Scientist: How does a small protein grip a surface where greasy side chains lie among charges and exposed backbone, all competing with water? Here the target is the bacterial large ribosomal subunit protein uL24, and the design is a 78-residue minibinder.

The target sequence: MASKIRKGDTVQVMGGRDRDQRGRVVRVDSTKNRVWVEKVNMISRHRKGVAGQTESTIEKKEASLHLSNVMLVDPELDVPTRVGFRFVSDVSDDEQKRLEAEGQSVPMRKVRFAKRSNADLD

The starting binder: DLLAKFILEAAKEGPVELELSNGTILFVQLVRSKKDPSKRNYRLQHFDKNGNVQSFIASEEQALEFIEAALEEDEEDQ

The predicted pose of the binder on its target:
Amino acid sequence: MASKIRKGDTVQVMGGRDRDQRGRVVRVDSTKNRVWVEKVNMISRHRKGVAGQTESTIEKKEASLHLSNVMLVDPELDVPTRVGFRFVSDVSDDEQKRLEAEGQSVPMRKVRFAKRSNADLD
Amino acid sequence: DLLAKFILEAAKEGPVELELSNGTILFVQLVRSKKDPSKRNYRLQHFDKNGNVQSFIASEEQALEFIEAALEEDEEDQ
């Protein structure tokens, strides 16, 4: 089953320290239900230098958020939205009618839509 | 999803029409291709609360995916 939140989506954080912040999704781990959002949930990480070349540094990077704590930003309404799925035909209406008259399956794709605006997301 | 598989198996015995908790209606009917009668295809319809419908004939794999999507929407609307 396709994930509702994908890399490249704009999301809003719905709770916690980063509530109401928005960013572009840079990574999703569907198995662990974690998401990394650009410039959100920043942490400092110690990076060990190479002796004789570089000094140790402190770097900022995104730490993960739980998927339940983010919502997609509706591209038309610019507010958080739930995501739905619908199926669309890959063939013309006439070809679909022809296929169905013969009992044949219709090529379809599952696509995401924003529930608030009903806008297609894919 | 065990429920989606159960619905699909039930459709092999005759048309299935279910009113889901969110008020939408799911219809599943086994159909056979004229060119390949051994192949199981399914007429699928999902009616929203306003009477709008998604409808098409699908292969077994796509039918399962369609049914799962309808059930997931129902669960989320609770």

Colleague: Every structure and outcome here is computed, and none has been tested experimentally. Each step mutates the parent, meaning the best design so far.

Scientist: Binder E76, in helix 2, forms salt bridges with target K4 and K115. Does the E76W variant bind more tightly than the parent?

Colleague: No, it is predicted to bind less tightly. Tryptophan rests against target R82, but both bridges go, as do the contacts of binder Q62 with target M108 and binder E65 with target K110. The new packing probably cannot repay the lost charge pairing, so E76 stays.

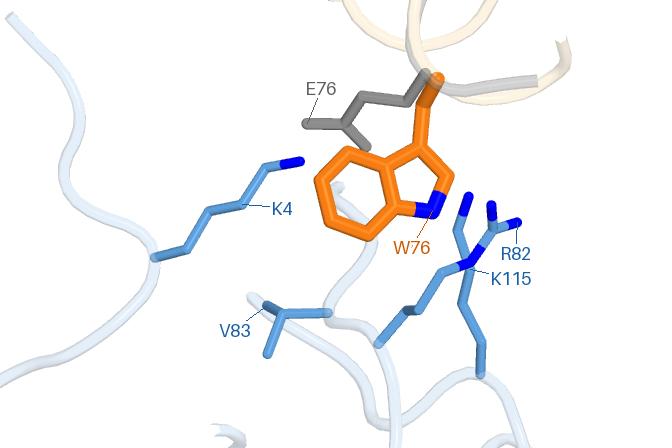
E76W, with the old side chain in gray, the new one in orange, and target K4, R82, V83 and K115 in blue. These views use one predicted model apiece and draw its polar contacts as dashes; a bond that most other predictions lack is treated as absent in the text.

Scientist: Binder E72, on the same helix, lies against target M1. Is the E72D variant worse at binding?

Colleague: No, it is modelled as about equivalent, and the parent stays. The shorter aspartate makes no lasting contact, while binder D77 gains a salt bridge to target R82. The M1 contact may be worth little, or the bridge may offset its loss.

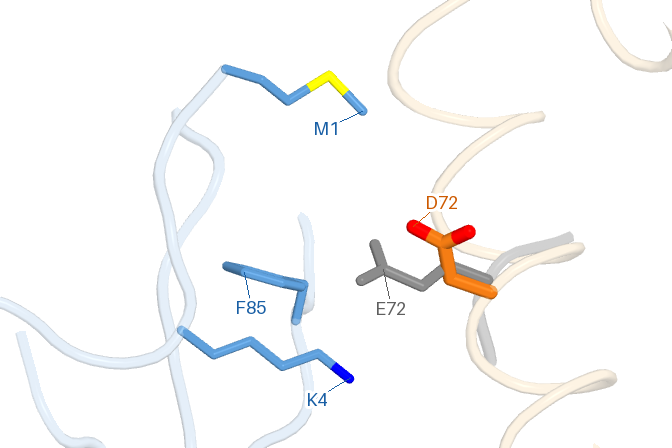
E72D, shown with target M1, K4 and F85.

Scientist: Binder I57, in strand 4, nestles against target E100, G103 and Q104, and its backbone hydrogen-bonds to target E100 and V106. Does I57S reduce the binder's hold?

Colleague: Yes, the predicted hold is greatly reduced, and the binder can no longer be placed reliably. Serine has the same backbone groups, so I suspect isoleucine's bulk and preference for strands keep those bonds aligned and sheltered. I57 stays.

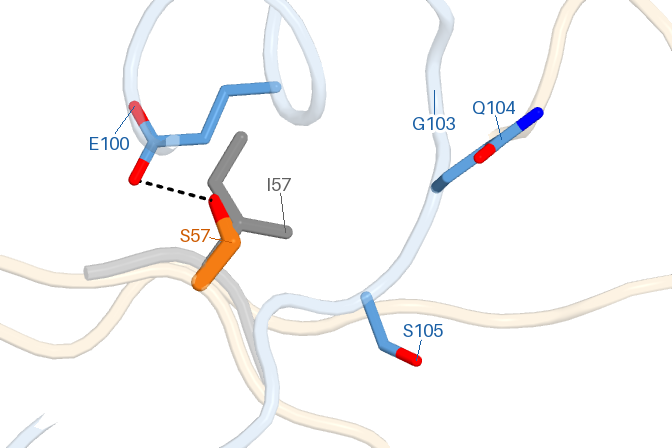
I57S, shown with target E100, G103, Q104 and S105.

Scientist: Next door, binder F56 presses against target F87 and M108. Is F56L likely to hurt the interaction?

Colleague: Yes, it is expected to hurt, so it is dropped. Leucine reaches both partners, but binder I57 loses its bond to target E100, binder E65 leaves target K110, and binder K35 nears the like-charged target R98. The aromatic ring may seat the strand better.

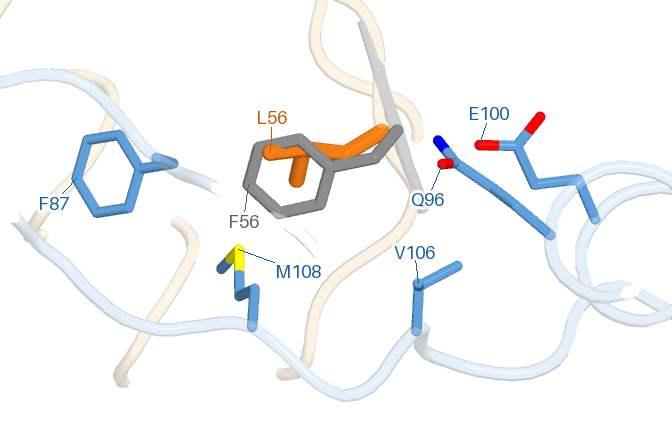
F56L, shown with target F87, Q96, E100, V106 and M108.

Scientist: Binder E65, in helix 2, touches target F87 and K110. Does E65W bind more tightly than the parent?

Colleague: No, computed binding is weaker, and E65 stays. Tryptophan keeps F87 but loses K110, and binder Q62 shifts its hydrogen bond from the target backbone at M108 to V106. Glutamate plausibly suits this spot by offering methylenes to the ring and negative charge near the lysine.

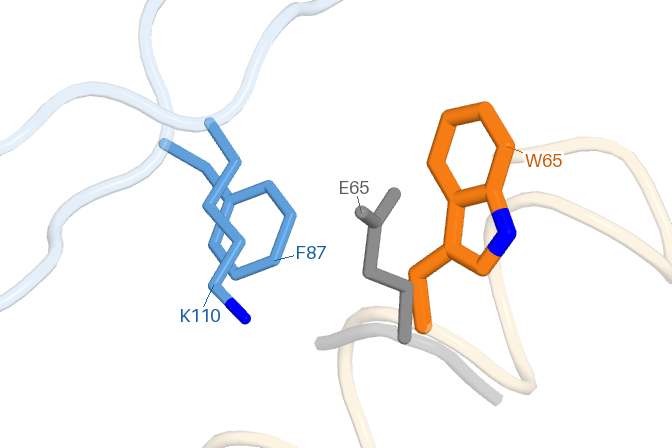
E65W, shown with target F87 and K110.

Scientist: Binder F66 also leans on target F87 from helix 2. Is F66M worse at binding?

Colleague: Yes, it is predicted to be far worse, with no trustworthy bound arrangement, and is discarded. Methionine is hydrophobic too, but its flexible chain probably cannot replace a flat ring, whether against the target or in supporting the binder's fold.

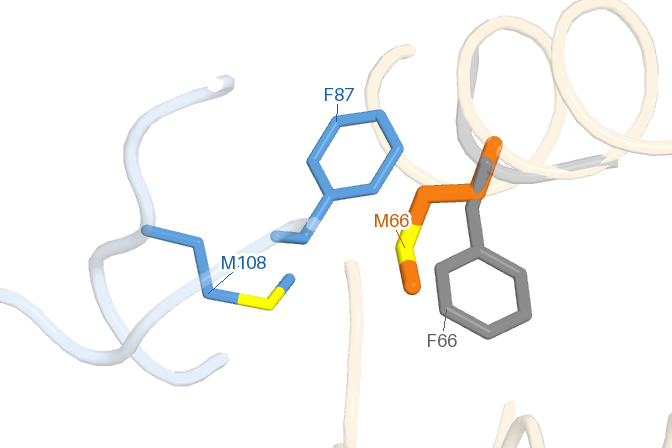
F66M, shown with target F87 and M108.

Scientist: Binder E68, further along that helix, contacts target M1. Does E68Q loosen the hold?

Colleague: No, the modelled hold is essentially unaffected, and the parent stays. Glutamine has no persistent target partner, which suggests that neither this charge nor its contact with M1 contributes much.

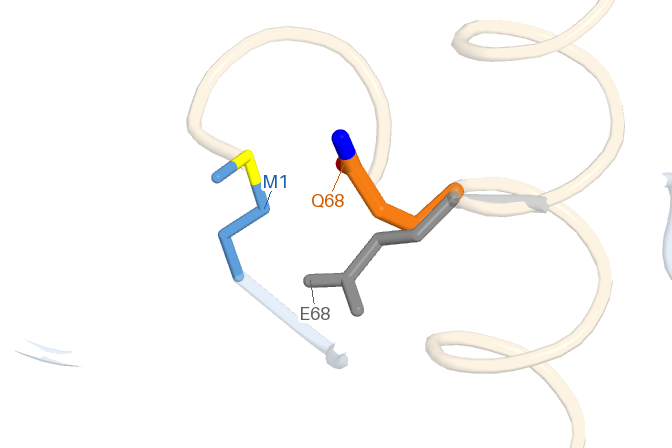
E68Q, shown with target M1.

Scientist: Binder S33 sits in a loop and only grazes target E102, G103 and Q104. Is S33M likely to hurt?

Colleague: No, the predicted interaction stays about the same. Methionine settles against target Q104, while binder Q62 loses its bond to target M108. Packing at this edge may be too exposed to add much, and the mutation is not kept.

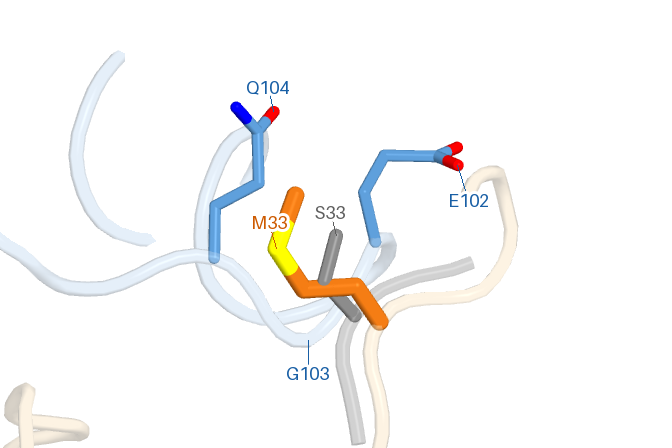
S33M, shown with target E102, G103 and Q104.

Scientist: Binder N41, in strand 3, hydrogen-bonds to the backbone of target G103. Does N41S tighten binding?

Colleague: No, it weakens the computed binding, so N41 stays. Serine still bonds to G103, but binder S55 loses its bond to target Q96, and binder I57 its contact with target Q104. Making the same bond with a shorter side chain may shift the neighbouring strand.

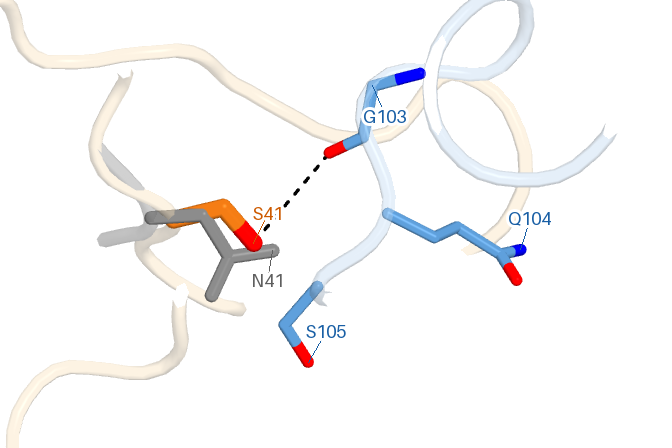
N41S, shown with target G103, Q104 and S105.

Scientist: Binder S55, in strand 4, makes that bond to target Q96 through its backbone. Is S55D worse than the parent?

Colleague: No, it is predicted to be roughly equivalent, and is not adopted. Aspartate only brushes target Q96 and E100, while binder D77 pairs with target R82. The Q96 bond seems dispensable, unless the new pair compensates.

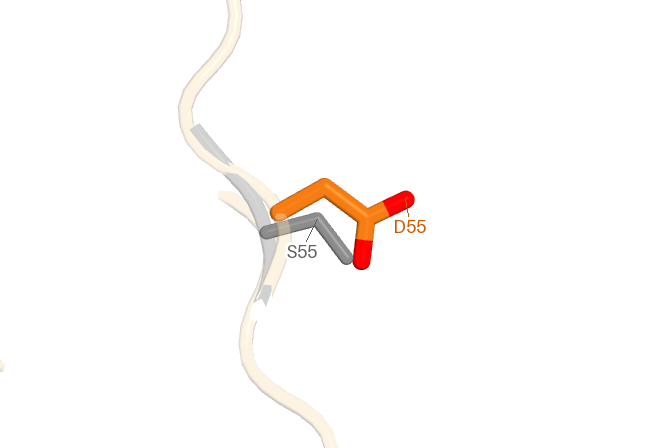
S55D, with no target residue close enough to be drawn.

Scientist: Back at binder S33, with its glancing approach to target E102, G103 and Q104, does S33H reduce the hold?

Colleague: No, the expected hold hardly changes, so serine stays. Histidine meets target Q104, and the bridge from binder D77 to target R82 appears again. Two quite different side chains now reach Q104 without benefit, suggesting a tolerant position.

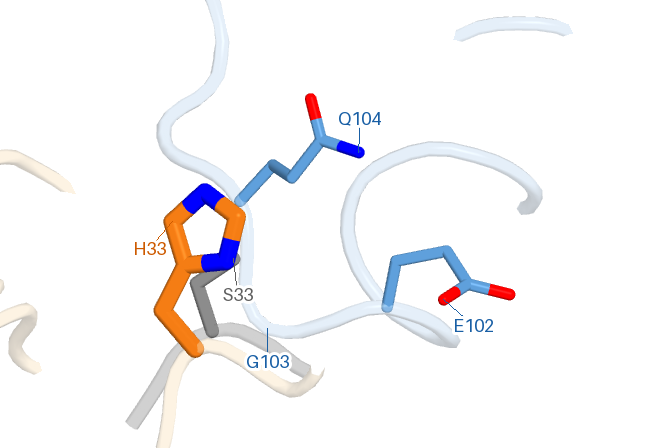
S33H, shown with target E102, G103 and Q104.

Scientist: Binder A58, in strand 4, only just reaches target S105. Is A58R likely to hurt the interaction?

Colleague: Yes, it is predicted to hurt badly, and is dropped. No dependable complex emerges from which to read contacts. My inference is that the strand runs too close to the target to accommodate a long, charged side chain.

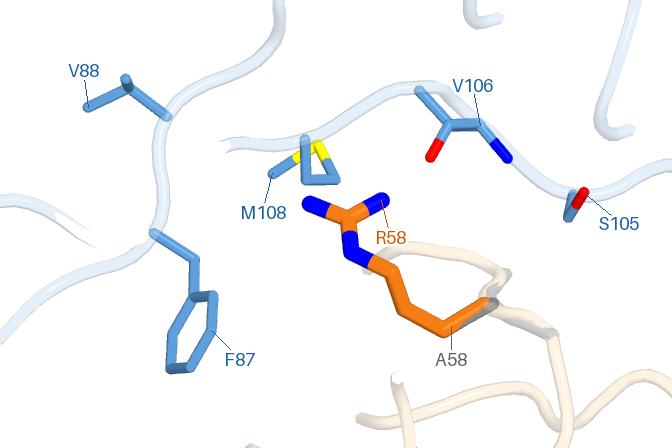
A58R laid onto the earlier design's pose, with target F87, V88, S105, V106 and M108.

Scientist: Returning to binder F66 and its contact with target F87, does F66L bind more tightly than the parent?

Colleague: No, far less tightly in the prediction, and its placement is uncertain. With both leucine and methionine falling short, hydrophobicity alone looks insufficient. The ring's size and shape probably matter, and F66 stays.

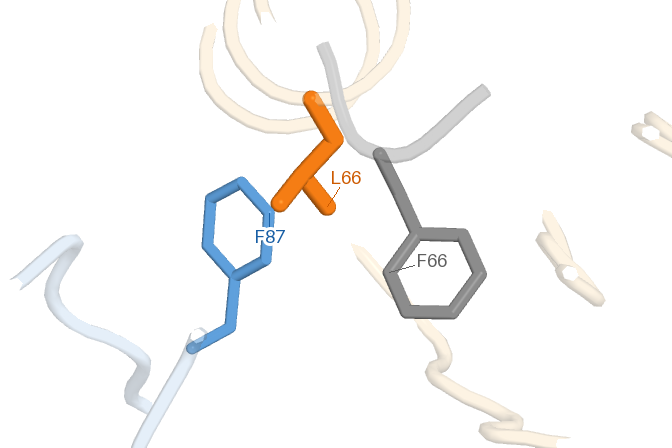
F66L, shown with target F87.

Scientist: Binder V31, in strand 2, makes faint contact with target G103. Is V31Y worse at binding?

Colleague: Yes, it is computed to be much worse, with no convincing docked position, so valine stays. Tyrosine may crowd the target's loop or disturb the binder's own packing. A faint contact need not mean spare room.

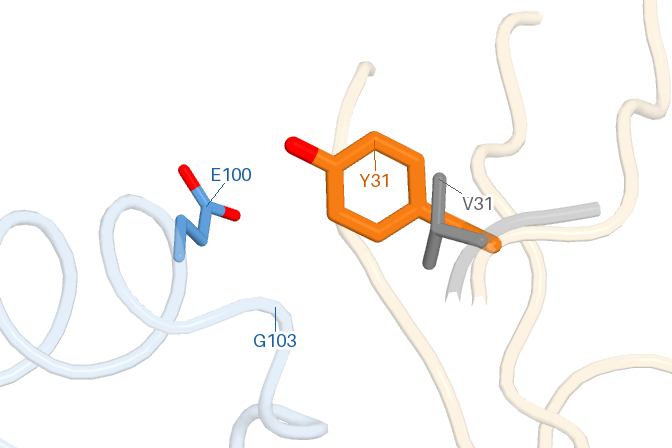
V31Y, shown with target E100 and G103.

Scientist: Consider binder A58 again, skimming target S105. Does A58G reduce the hold?

Colleague: No, the predicted hold becomes firmer, and this variant becomes the parent. Glycine still only skims S105. Binder Q62 moves its bond from target M108 to V106, binder D77 pairs with target R82, and binder I57 leaves target Q104. Removing the methyl may let the strand settle, consistent with arginine crowding it. However, each contact change also appears in variants that bring no gain, so the contacts alone don't explain it.

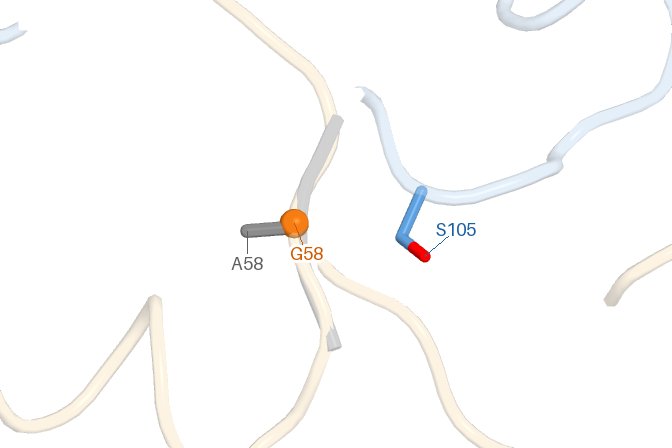
A58G, shown with target S105.

Scientist: In this new parent, binder A69 touches target F87 from helix 2. Is A69T likely to hurt?

Colleague: No, it is actually expected to help, and it is carried forward. Threonine keeps the F87 contact and both touches and hydrogen-bonds to target K110. Its methyl and hydroxyl probably suit this boundary between a ring and a charged group.

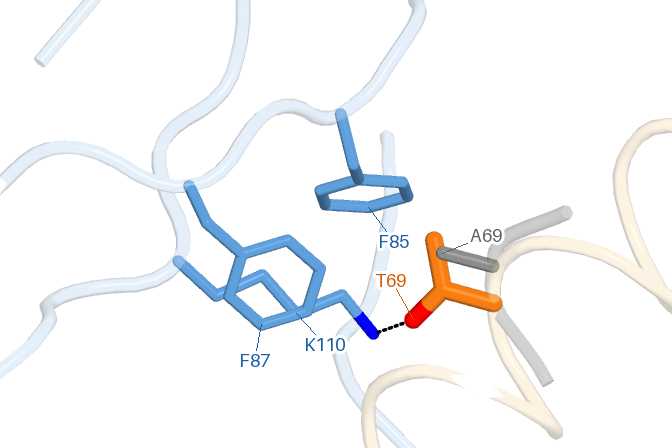
A69T, shown with target F85, F87 and K110.

Scientist: Which design comes out best overall?

Colleague: The one carrying A58G and A69T. It is predicted to bind far better than the start, with a confidently modelled interface.

Its sequence: DLLAKFILEAAKEGPVELELSNGTILFVQLVRSKKDPSKRNYRLQHFDKNGNVQSFIGSEEQALEFIETALEEDEEDQ

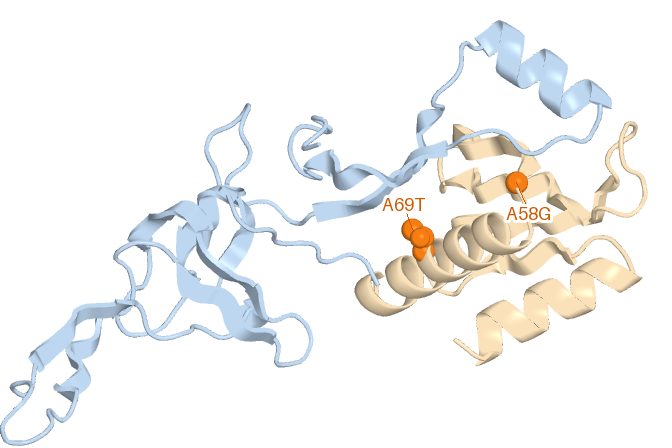
The whole final complex, with the target in pale blue, the binder in pale orange, and side chains that differ from the start as orange spheres.

Scientist: So what does this target want from a binder?

Colleague: The predictions favor aromatic rings at binder positions 56 and 66, both meeting target F87, with F56 also reaching target M108. They favor isoleucine at binder 57, its backbone bonded to target E100 and V106, and asparagine's reach at binder 41, bonded to target G103. Among the residues tried, glycine does best at binder 58, and threonine at binder 69, where it engages target F87 and K110 together. Glutamates at binder 65 and 76 suit target K110 and K4, respectively.

Binder positions 33, 55, 68 and 72 tolerate the mutations tried without gaining from them. The predictions argue against swapping either ring for an aliphatic chain, shortening the side chain at 41 or 57, trading the glutamate at 65 or 76 for tryptophan, and adding bulk at 31 or 58.